Nanobody substitutions at a helical face of a DUF3240 protein

The surface this nanobody covers is mostly helical: a stretch near the target's N terminus, a helix farther along the chain, and the loop that follows it. The target is a DUF3240 domain-containing protein from Bacteroidota, and the sequence may be just one domain of it.

Target: MKLLIITCLKEYQPDVADMLGKAKIKVFSVSETTGFKDDHTTDLMDSWFAARKESYDSLFIFSFTNEENAQQAMQLIKAYNETNATAYPVRAFVVAVEQSSY

Starting nanobody: DVQLVESGGGSVQAGGSLRLSCAASGKLDDFAIMGWFRQAPGKEREGVAAGSSLVSARYYADSVKGRFTVSLDNAENTVYLQMNSLKPEDTALYYCAARNLNGGNANRVSAYEYWGQGTQVTVSS

Predicted complex (target, then binder):
């Protein structure tokens, strides 16, 4: 069993849902989140003007799935990012599940 | 081994339309990216449009957004470029290109493995 975690801008939700469907991942959870990006510099004067934190509407998406479906989703997300060329790529992580109650 | 064959180039007056086709033979990865590049005389080859049949995302150069549309037909292993509202500055040799996933960007020449021979598009004023 694998835990698939995806983070993305909220506006990418329809595309991510489509990719999960193509990977045969029928059940997943979505949580709305606020993302933060620290654009900090080390220059003293620039740090006062450039020390801004940008916040943005993002999603935390997860699913417990098999390895085959998780790898399919990973490849679809890679194709999406390599085509879309965005500053805020869809990020995906696959984590091994050590123990489950079921 | 992959071979790419372009067609649909030609001459047209400004404001006109053309549709380019690129048929792929041989085996591409299911996740392959196909795209269109162009090279005007005296200029470097530049990315025009690209996509994959597996995802809805598409790349377009800023100079062609809203005028050009890339589409892919999995059953025919073919990528199309619909070019509307053509301008003289669109005059170039247009290349079809294909690649597997390699972490590169769809607009980068160096990311593409397979290339067609090109089809000429000429837009007169």
């Amino acid at each position: 069993m694998k835990l698939l975690i995806i983070t993305c801008l909220k506006e990418y939700q329809p595309d991510v849902a489509d990719m999960l469907g193509k990977a045969k991942i029928k059940v997943f959870s979505v949580s709305e989140t606020t993302g933060f990006k620290d654009d900090h510099t080390t220059d003293l004067m620039d740090s006062w003007f450039a020390a801004r934190k940008e916040s943005y509407d993002s999603l935390f998406i997860f699913s417990f799935t098999n390895e085959e479906n998780a790898q399919q989703a990973m490849q679809l997300i890679k194709a999406y990012n390599e085509t879309n060329a965005t500053a805020y790529p869809v990020r995906a992580f696959v984590v091994a599940v050590e123990q489950s109650s079921y | 081994d992959v071979q790419l064959v372009e067609s649909g180039g030609g001459s047209v007056q400004a404001g006109g339309s053309l549709r380019l086709s690129c048929a792929a033979s041989g085996k591409l990865d299911d996740f392959a990216i196909m795209g269109w590049f162009r090279q005007a005389p005296g200029k470097e080859r530049e990315g025009v449009a690209a996509g994959s049949s597996l995802v809805s995302a598409r790349y377009y150069a800023d100079s062609v957004k809203g005028r050009f549309t890339v589409s892919l037909d999995n059953a025919e292993n073919t990528v199309y470029l619909q070019m509307n509202s053509l301008k003289p500055e669109d005059t170039a040799l247009y290349y079809c290109a294909a690649r597997n996933l390699n972490g590169g960007n769809a607009n980068r020449v160096s990311a593409y493995e397979y290339w067609g021979q090109g089809t000429q598009v000429t837009v007169s004023s």

Numbering runs sequentially along each chain, with no antibody scheme. The site spans target P14 to K22 and Q72 to T86, mixing charged groups such as D15, D18 and E82 with hydrophobic ones such as M19, L76 and A79. All structures and outcomes here are computed, and none has been checked by experiment. Substitutions are always in the nanobody, and each mutant is built on and compared with the baseline, the best design so far.

1. Given F31Y+N107Y, the model would expect essentially unaltered binding. In CDR1, Y31 lies against target Q75 and L76 just as the phenylalanine does, so its hydroxyl adds no evident contact. In CDR3, Y107 reaches target A85, where the asparagine has no steady partner, but the pair brings no net gain. The starting design remains the baseline.

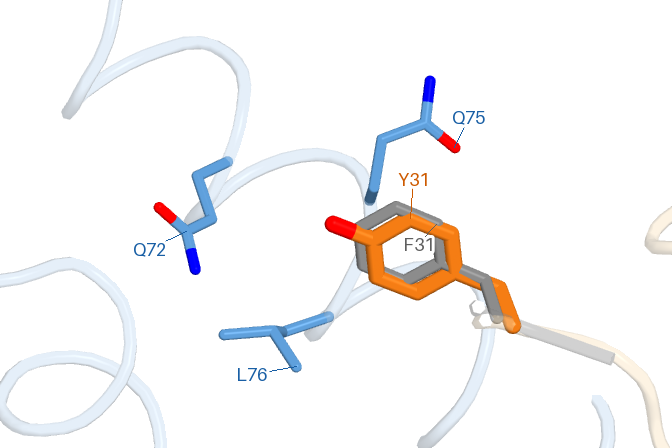
F31Y beside target Q72, Q75 and L76, with the old side chain gray, the new one orange and target residues blue. Throughout, dashed lines are the polar contacts of just the one model drawn; the text follows the consensus of the predictions, so the two can differ.

2. The F31Y+R99K+N105R mutant is predicted to bind more strongly. Y31 keeps the ring's contacts, and K99 preserves the salt bridge to target E82. Position 105 changes more: the asparagine only grazes E82, whereas the longer arginine rests on target A85. Nanobody L101 also picks up target Q75. The added contacts may explain the gain, though no substitution is isolated. All three enter the baseline.

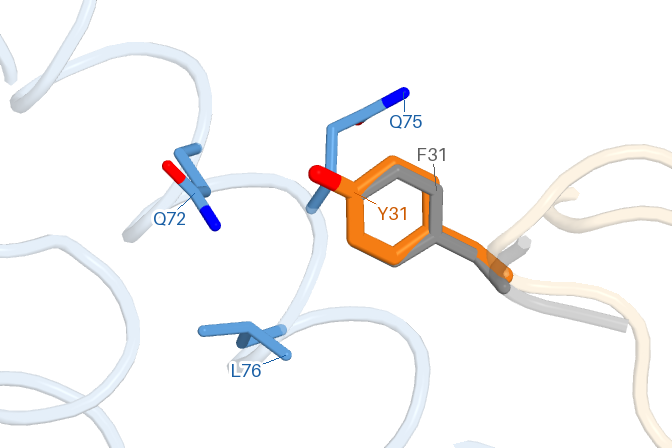
F31Y with target Q72, Q75 and L76.

3. Once A50E+L54D is introduced, binding is expected to fall far below the baseline, and the model cannot place the nanobody reliably. In the baseline, A50 only brushes target T83, while L54 leans on target L76 and hydrogen-bonds to K22 through its backbone. Carboxylates replacing these nonpolar groups could be costly to bury, even with a lysine nearby. Both are dropped.

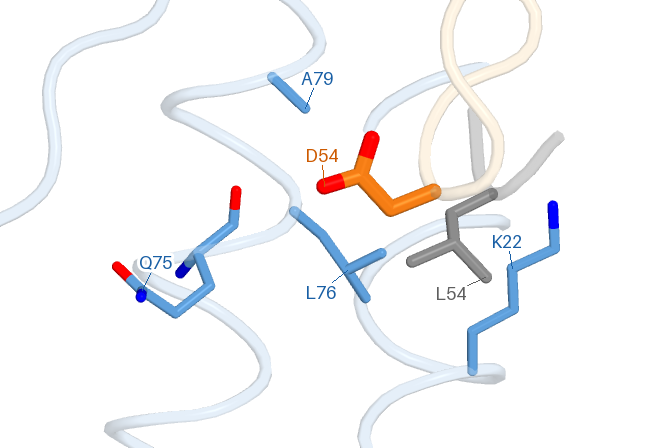
L54D laid onto the earlier design's pose, with target K22, Q75, L76 and A79.

4. Per the model, S52N+N107Y probably boosts affinity. The contacts do not explain why: position 52 has no steady partner before or after, and Y107 goes only from no lasting contact to skimming target A85. An indirect effect on loop shape is conceivable. Both substitutions are carried forward.

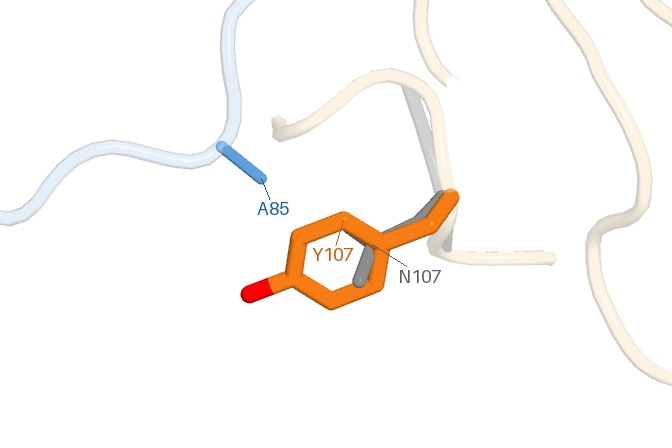
N107Y next to target A85.

5. Given D30N+G104L, the model would expect about the same binding. Position 30 makes no lasting contact with or without its charge, and leucine at 104 merely grazes target E82, as the glycine does. Both seem peripheral to the interface, and the baseline is unchanged.

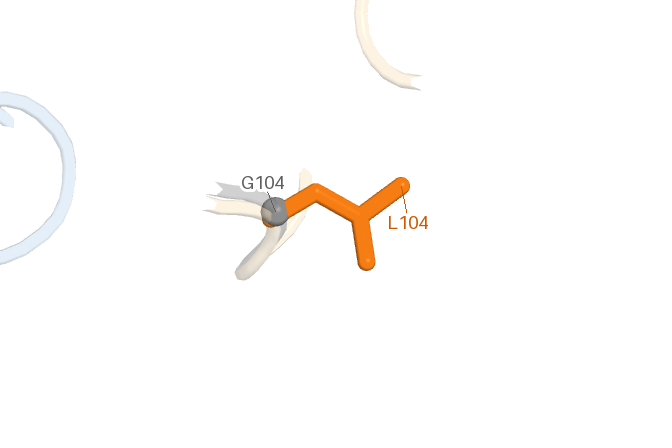
G104L, with no target residue close enough to be drawn.

6. The I33L+G103F mutant is predicted to bind much less strongly, and no convincing complex emerges. Both positions normally meet target E82, I33 by packing and G103 through a backbone hydrogen bond. A ring in place of glycine may crowd this spot or change the CDR3 backbone, while leucine's different branching could also fit poorly. Neither is kept.

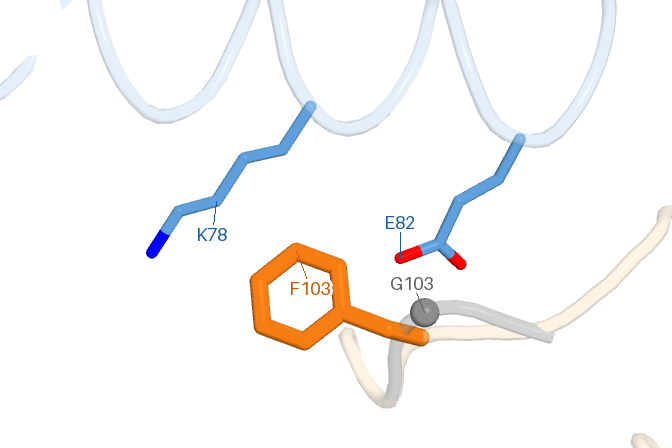
G103F superimposed on the earlier design's pose, with target K78 and E82.

7. With V55I+S56R, binding is expected to increase relative to the baseline. I55 keeps the valine's hydrophobic contacts with target M19, L76 and A79, though it gives up Y80. S56 hydrogen-bonds to target D15, whereas R56 lies along D15 and D18 and forms a salt bridge with D18. A long cationic side chain suits this acidic patch and is a plausible source of the gain, although the two changes come together. Both join the baseline.

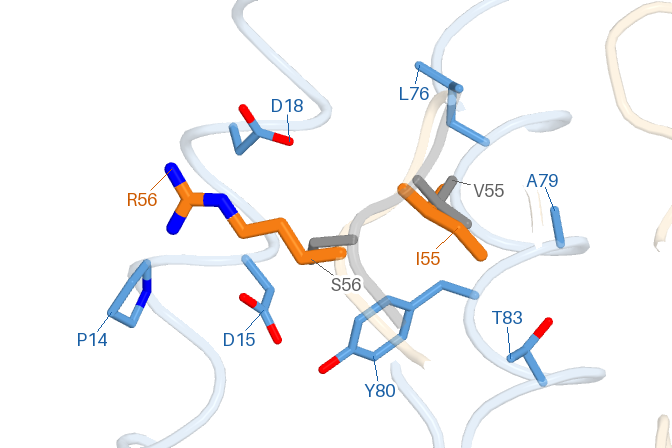
V55I and S56R with target residues including D15, D18, L76, A79 and Y80.

8. Per the model, N52S+I55V+K99Y probably lowers affinity. S52 just reaches target A79, and V55 recovers Y80. At 99, the salt bridge to target E82 becomes a neutral hydrogen bond. Nanobody Y59 gains target A85 and G104 a backbone hydrogen bond to E82, but L101 loses Q75. Losing the charge pair may outweigh the additions, though the two reversions could contribute. The baseline stands.

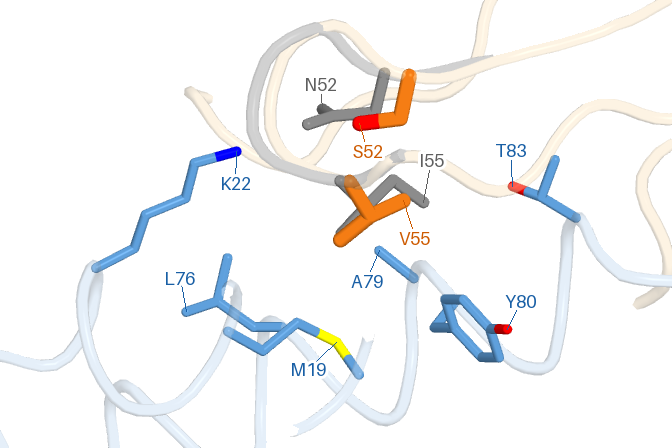
I55V and N52S with target M19, K22, L76, A79, Y80 and T83.

9. Given L54W+Y59S+N102Q, the model would expect greatly diminished binding. W54 retains the leucine's contacts with target K22 and L76, Q102 keeps the backbone hydrogen bond to E82, and S59 sits against T83, which the tyrosine only brushes. Nanobody Y31 gains a hydrogen bond to target Q72 and I55 reaches T83, while L101 loses K78. These modest shifts do not account for so large a drop. The mutant is discarded.

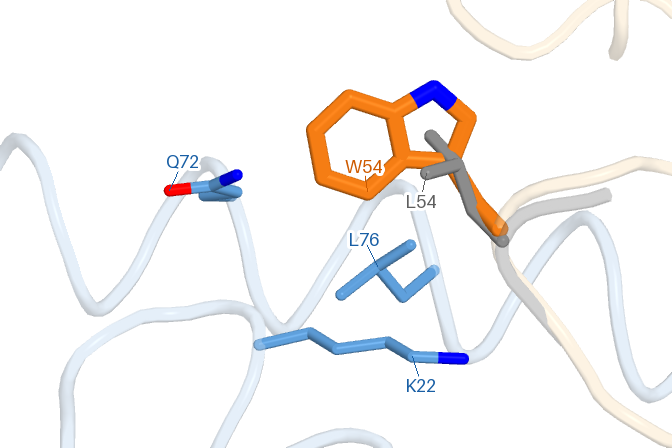
L54W with target K22, Q72 and L76.

10. The Y31F+N102R+R105I mutant is predicted to bind far less strongly, with no dependable binding geometry. By now, the baseline's R105 hydrogen-bonds to the backbone of target N81 and T86, which an isoleucine side chain cannot do. R102 might also disturb the loop that holds target E82. Phenylalanine at 31 makes the same contacts as tyrosine in earlier designs, so it seems the least likely cause. None is retained.

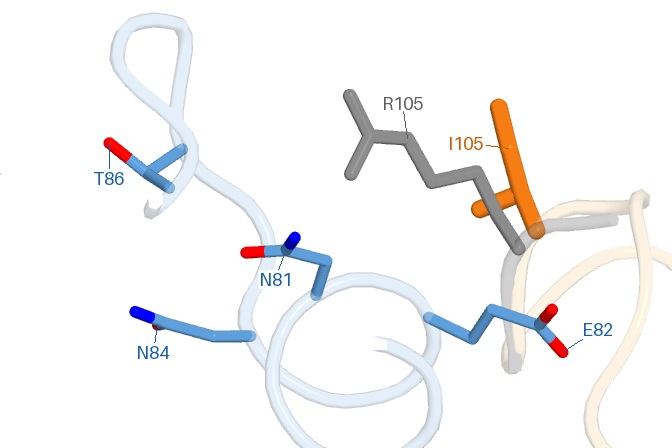
R105I placed on the earlier design's pose, with target N81, E82, N84 and T86.

11. Once Y31W+L54F is made, binding is expected to decrease sharply. W31 extends the tyrosine's contacts with target Q75 and L76 to Q72. F54 keeps the backbone hydrogen bond to target K22 but loses the leucine's packing on L76. Since both positions border L76, the larger rings may fit poorly together. The baseline is unchanged.

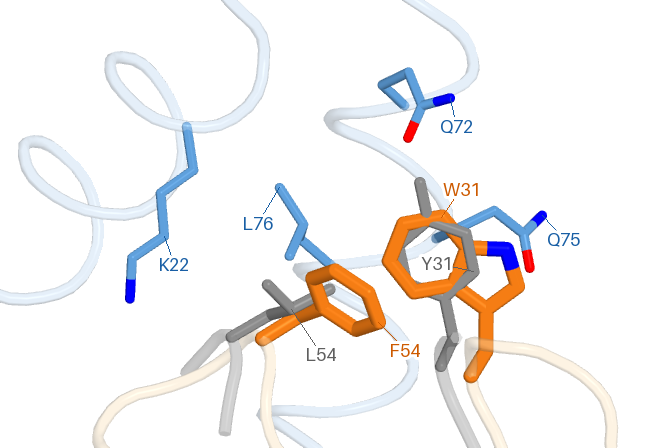
Y31W and L54F with target K22, Q72, Q75 and L76.

12. Per the model, Y31F+I33A+L54I probably lowers affinity a great deal. F31 and I54 preserve their predecessors' contacts, but A33 no longer holds against target E82. Nanobody L101 also loses E82, G103 loses its hydrogen bond there, and I55 leaves target L76, although Y59 gains A85. This suggests that isoleucine's bulk at 33 helps organize the contacts around E82, but the substitution is not tested alone. All three are dropped.

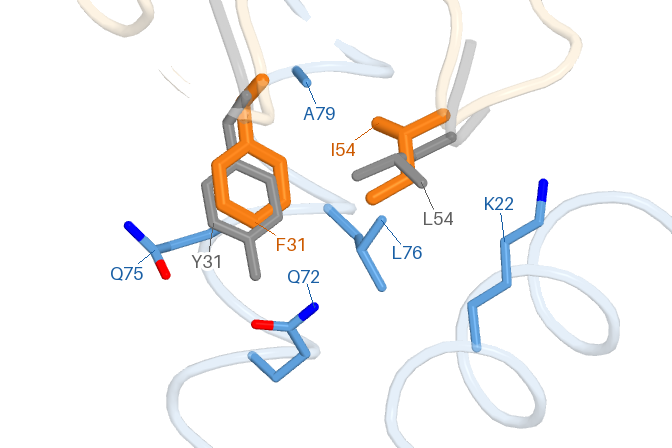
Y31F and L54I with target K22, Q72, Q75, L76 and A79.

13. Given K99R+R105S, the model would expect diminished binding. R99 keeps the salt bridge and also packs against target E82, while nanobody I33 shifts from E82 to A79. The short S105 gives up the hydrogen bonds to the backbone of target N81 and T86 and only skims E82. With the charge pair intact, that loss is the likelier explanation. The baseline stands.

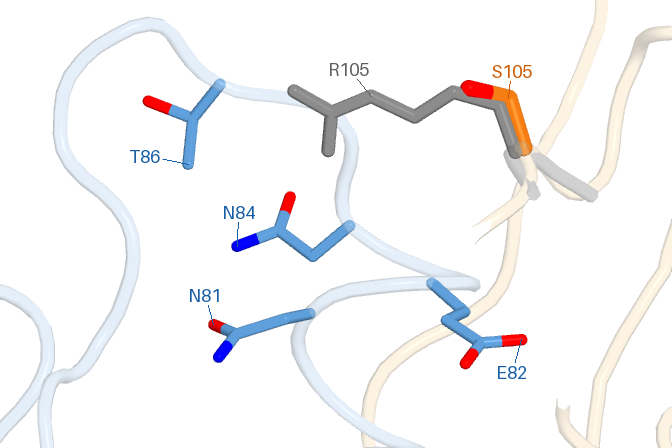
R105S with target N81, E82, N84 and T86.

14. The L101P+R105K mutant is predicted to bind much less strongly. L101 stretches across target Q75, K78, A79 and E82, whereas proline makes only glancing contact with K78 and E82. K105 still bonds to the backbone of target N81, but not T86. Nanobody G103 loses its bond to E82, and I33 again moves from E82 to A79. Proline plausibly both removes packing and constrains CDR3. Neither substitution is kept.

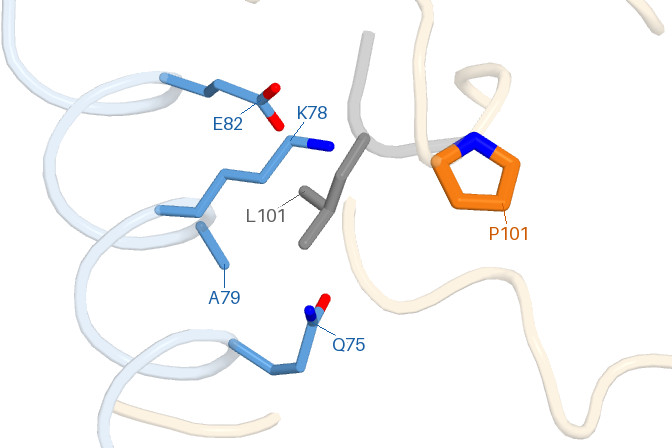
L101P with target Q75, K78, A79 and E82.

15. With L101M+N102D+G103K, binding is expected to decrease relative to the baseline. M101 keeps target Q75 and K78 but loses A79 and E82. D102 preserves the backbone hydrogen bond to E82 while bringing a like charge close to it. K103 loses the glycine's hydrogen bond and forms no salt bridge in return. Each change could loosen the hold on E82, and none goes forward.

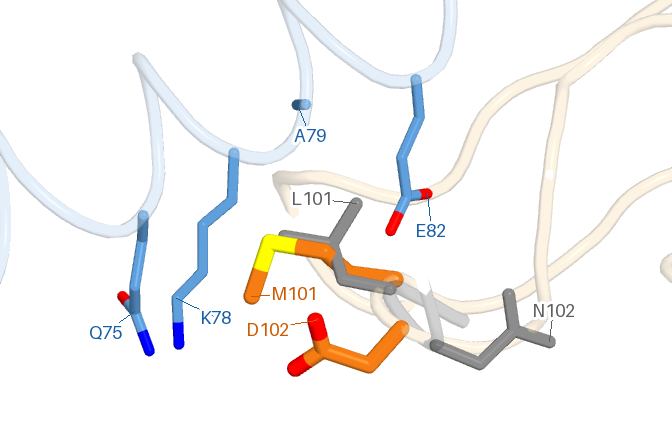
L101M and N102D with target Q75, K78, A79 and E82.

16. Per the model, Y31N+L101F+N102R probably lowers affinity severely, and the nanobody's placement becomes uncertain. N31 removes the ring that covers target Q75 and L76, and F101 puts a rigid ring where leucine fits along the same helix. R102 accompanies a similar outcome in mutant 10, but again shares it with other changes. The baseline is retained.

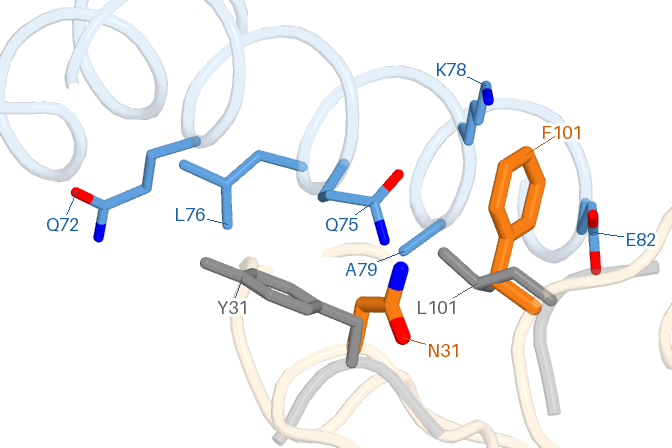
L101F and Y31N laid onto the earlier design's pose, with target Q72, Q75, L76, K78, A79 and E82.

17. Given I33F+R56Y, the model would expect much weaker binding. F33 keeps target E82 and adds A79, but Y56 leaves D15 and D18 for K22, giving up the salt bridge. Nanobody Y31 loses target L76, and L101 loses Q75. The missing charge pair may matter, and the ring at 33 may displace its neighbors. Both are discarded.

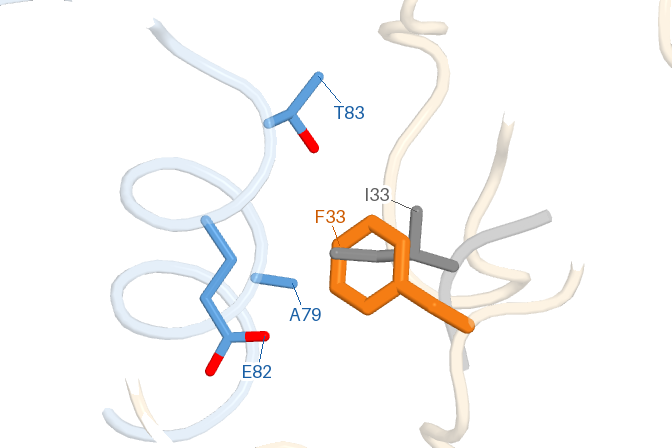
I33F with target A79, E82 and T83.

18. The Y31L+G51L mutant is predicted to bind far less strongly, and the model settles on no trustworthy arrangement. L31 replaces the flat ring against target Q75 and L76 with a branched chain. G51 only brushes target T83, but leucine there may lack room within the nanobody itself. Their effects cannot be separated, and neither is kept.

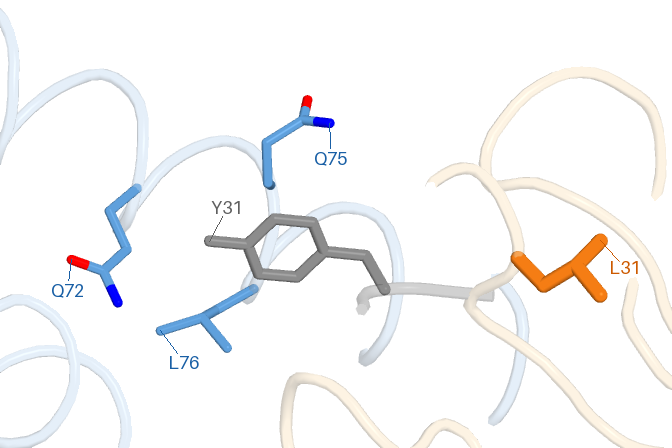
Y31L superimposed on the earlier design's pose, with target Q72, Q75 and L76.

The best design overall is mutant 7, which carries F31Y+S52N+V55I+S56R+R99K+N105R+N107Y. It is predicted to bind far better than the start, with moderate confidence in the modelled interface.

Final nanobody: DVQLVESGGGSVQAGGSLRLSCAASGKLDDYAIMGWFRQAPGKEREGVAAGNSLIRARYYADSVKGRFTVSLDNAENTVYLQMNSLKPEDTALYYCAAKNLNGGRAYRVSAYEYWGQGTQVTVSS

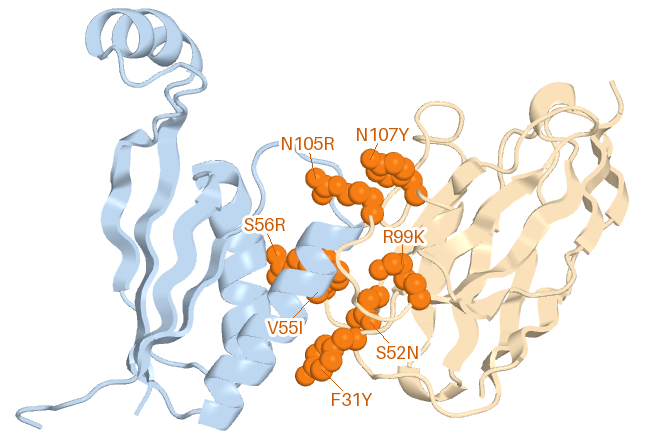
The whole final complex, with the target pale blue, the nanobody pale orange and side chains that differ from the start as orange spheres.

The predictions favor a nanobody that encloses target E82, using a positive charge at 99, isoleucine at 33, and backbone hydrogen bonds from N102, G103 and A106. They favor arginine on either flank, at 56 for target D15 and D18 and at 105 for the backbone of target N81 and T86. Along the helices, they favor an aromatic ring of tyrosine or phenylalanine size at 31, leucine at 54 and 101, isoleucine or valine at 55, and A57 against target Y80 and T83. Positions 30 and 104 appear tolerant.

Because substitutions always come in combinations, the cautions are inferences. The predictions argue against larger rings around target L76, acidic residues at nanobody 50, 54 or 102, bulky replacements for G51 or G103, proline at 101, and giving up the positive charges at 56, 99 or 105.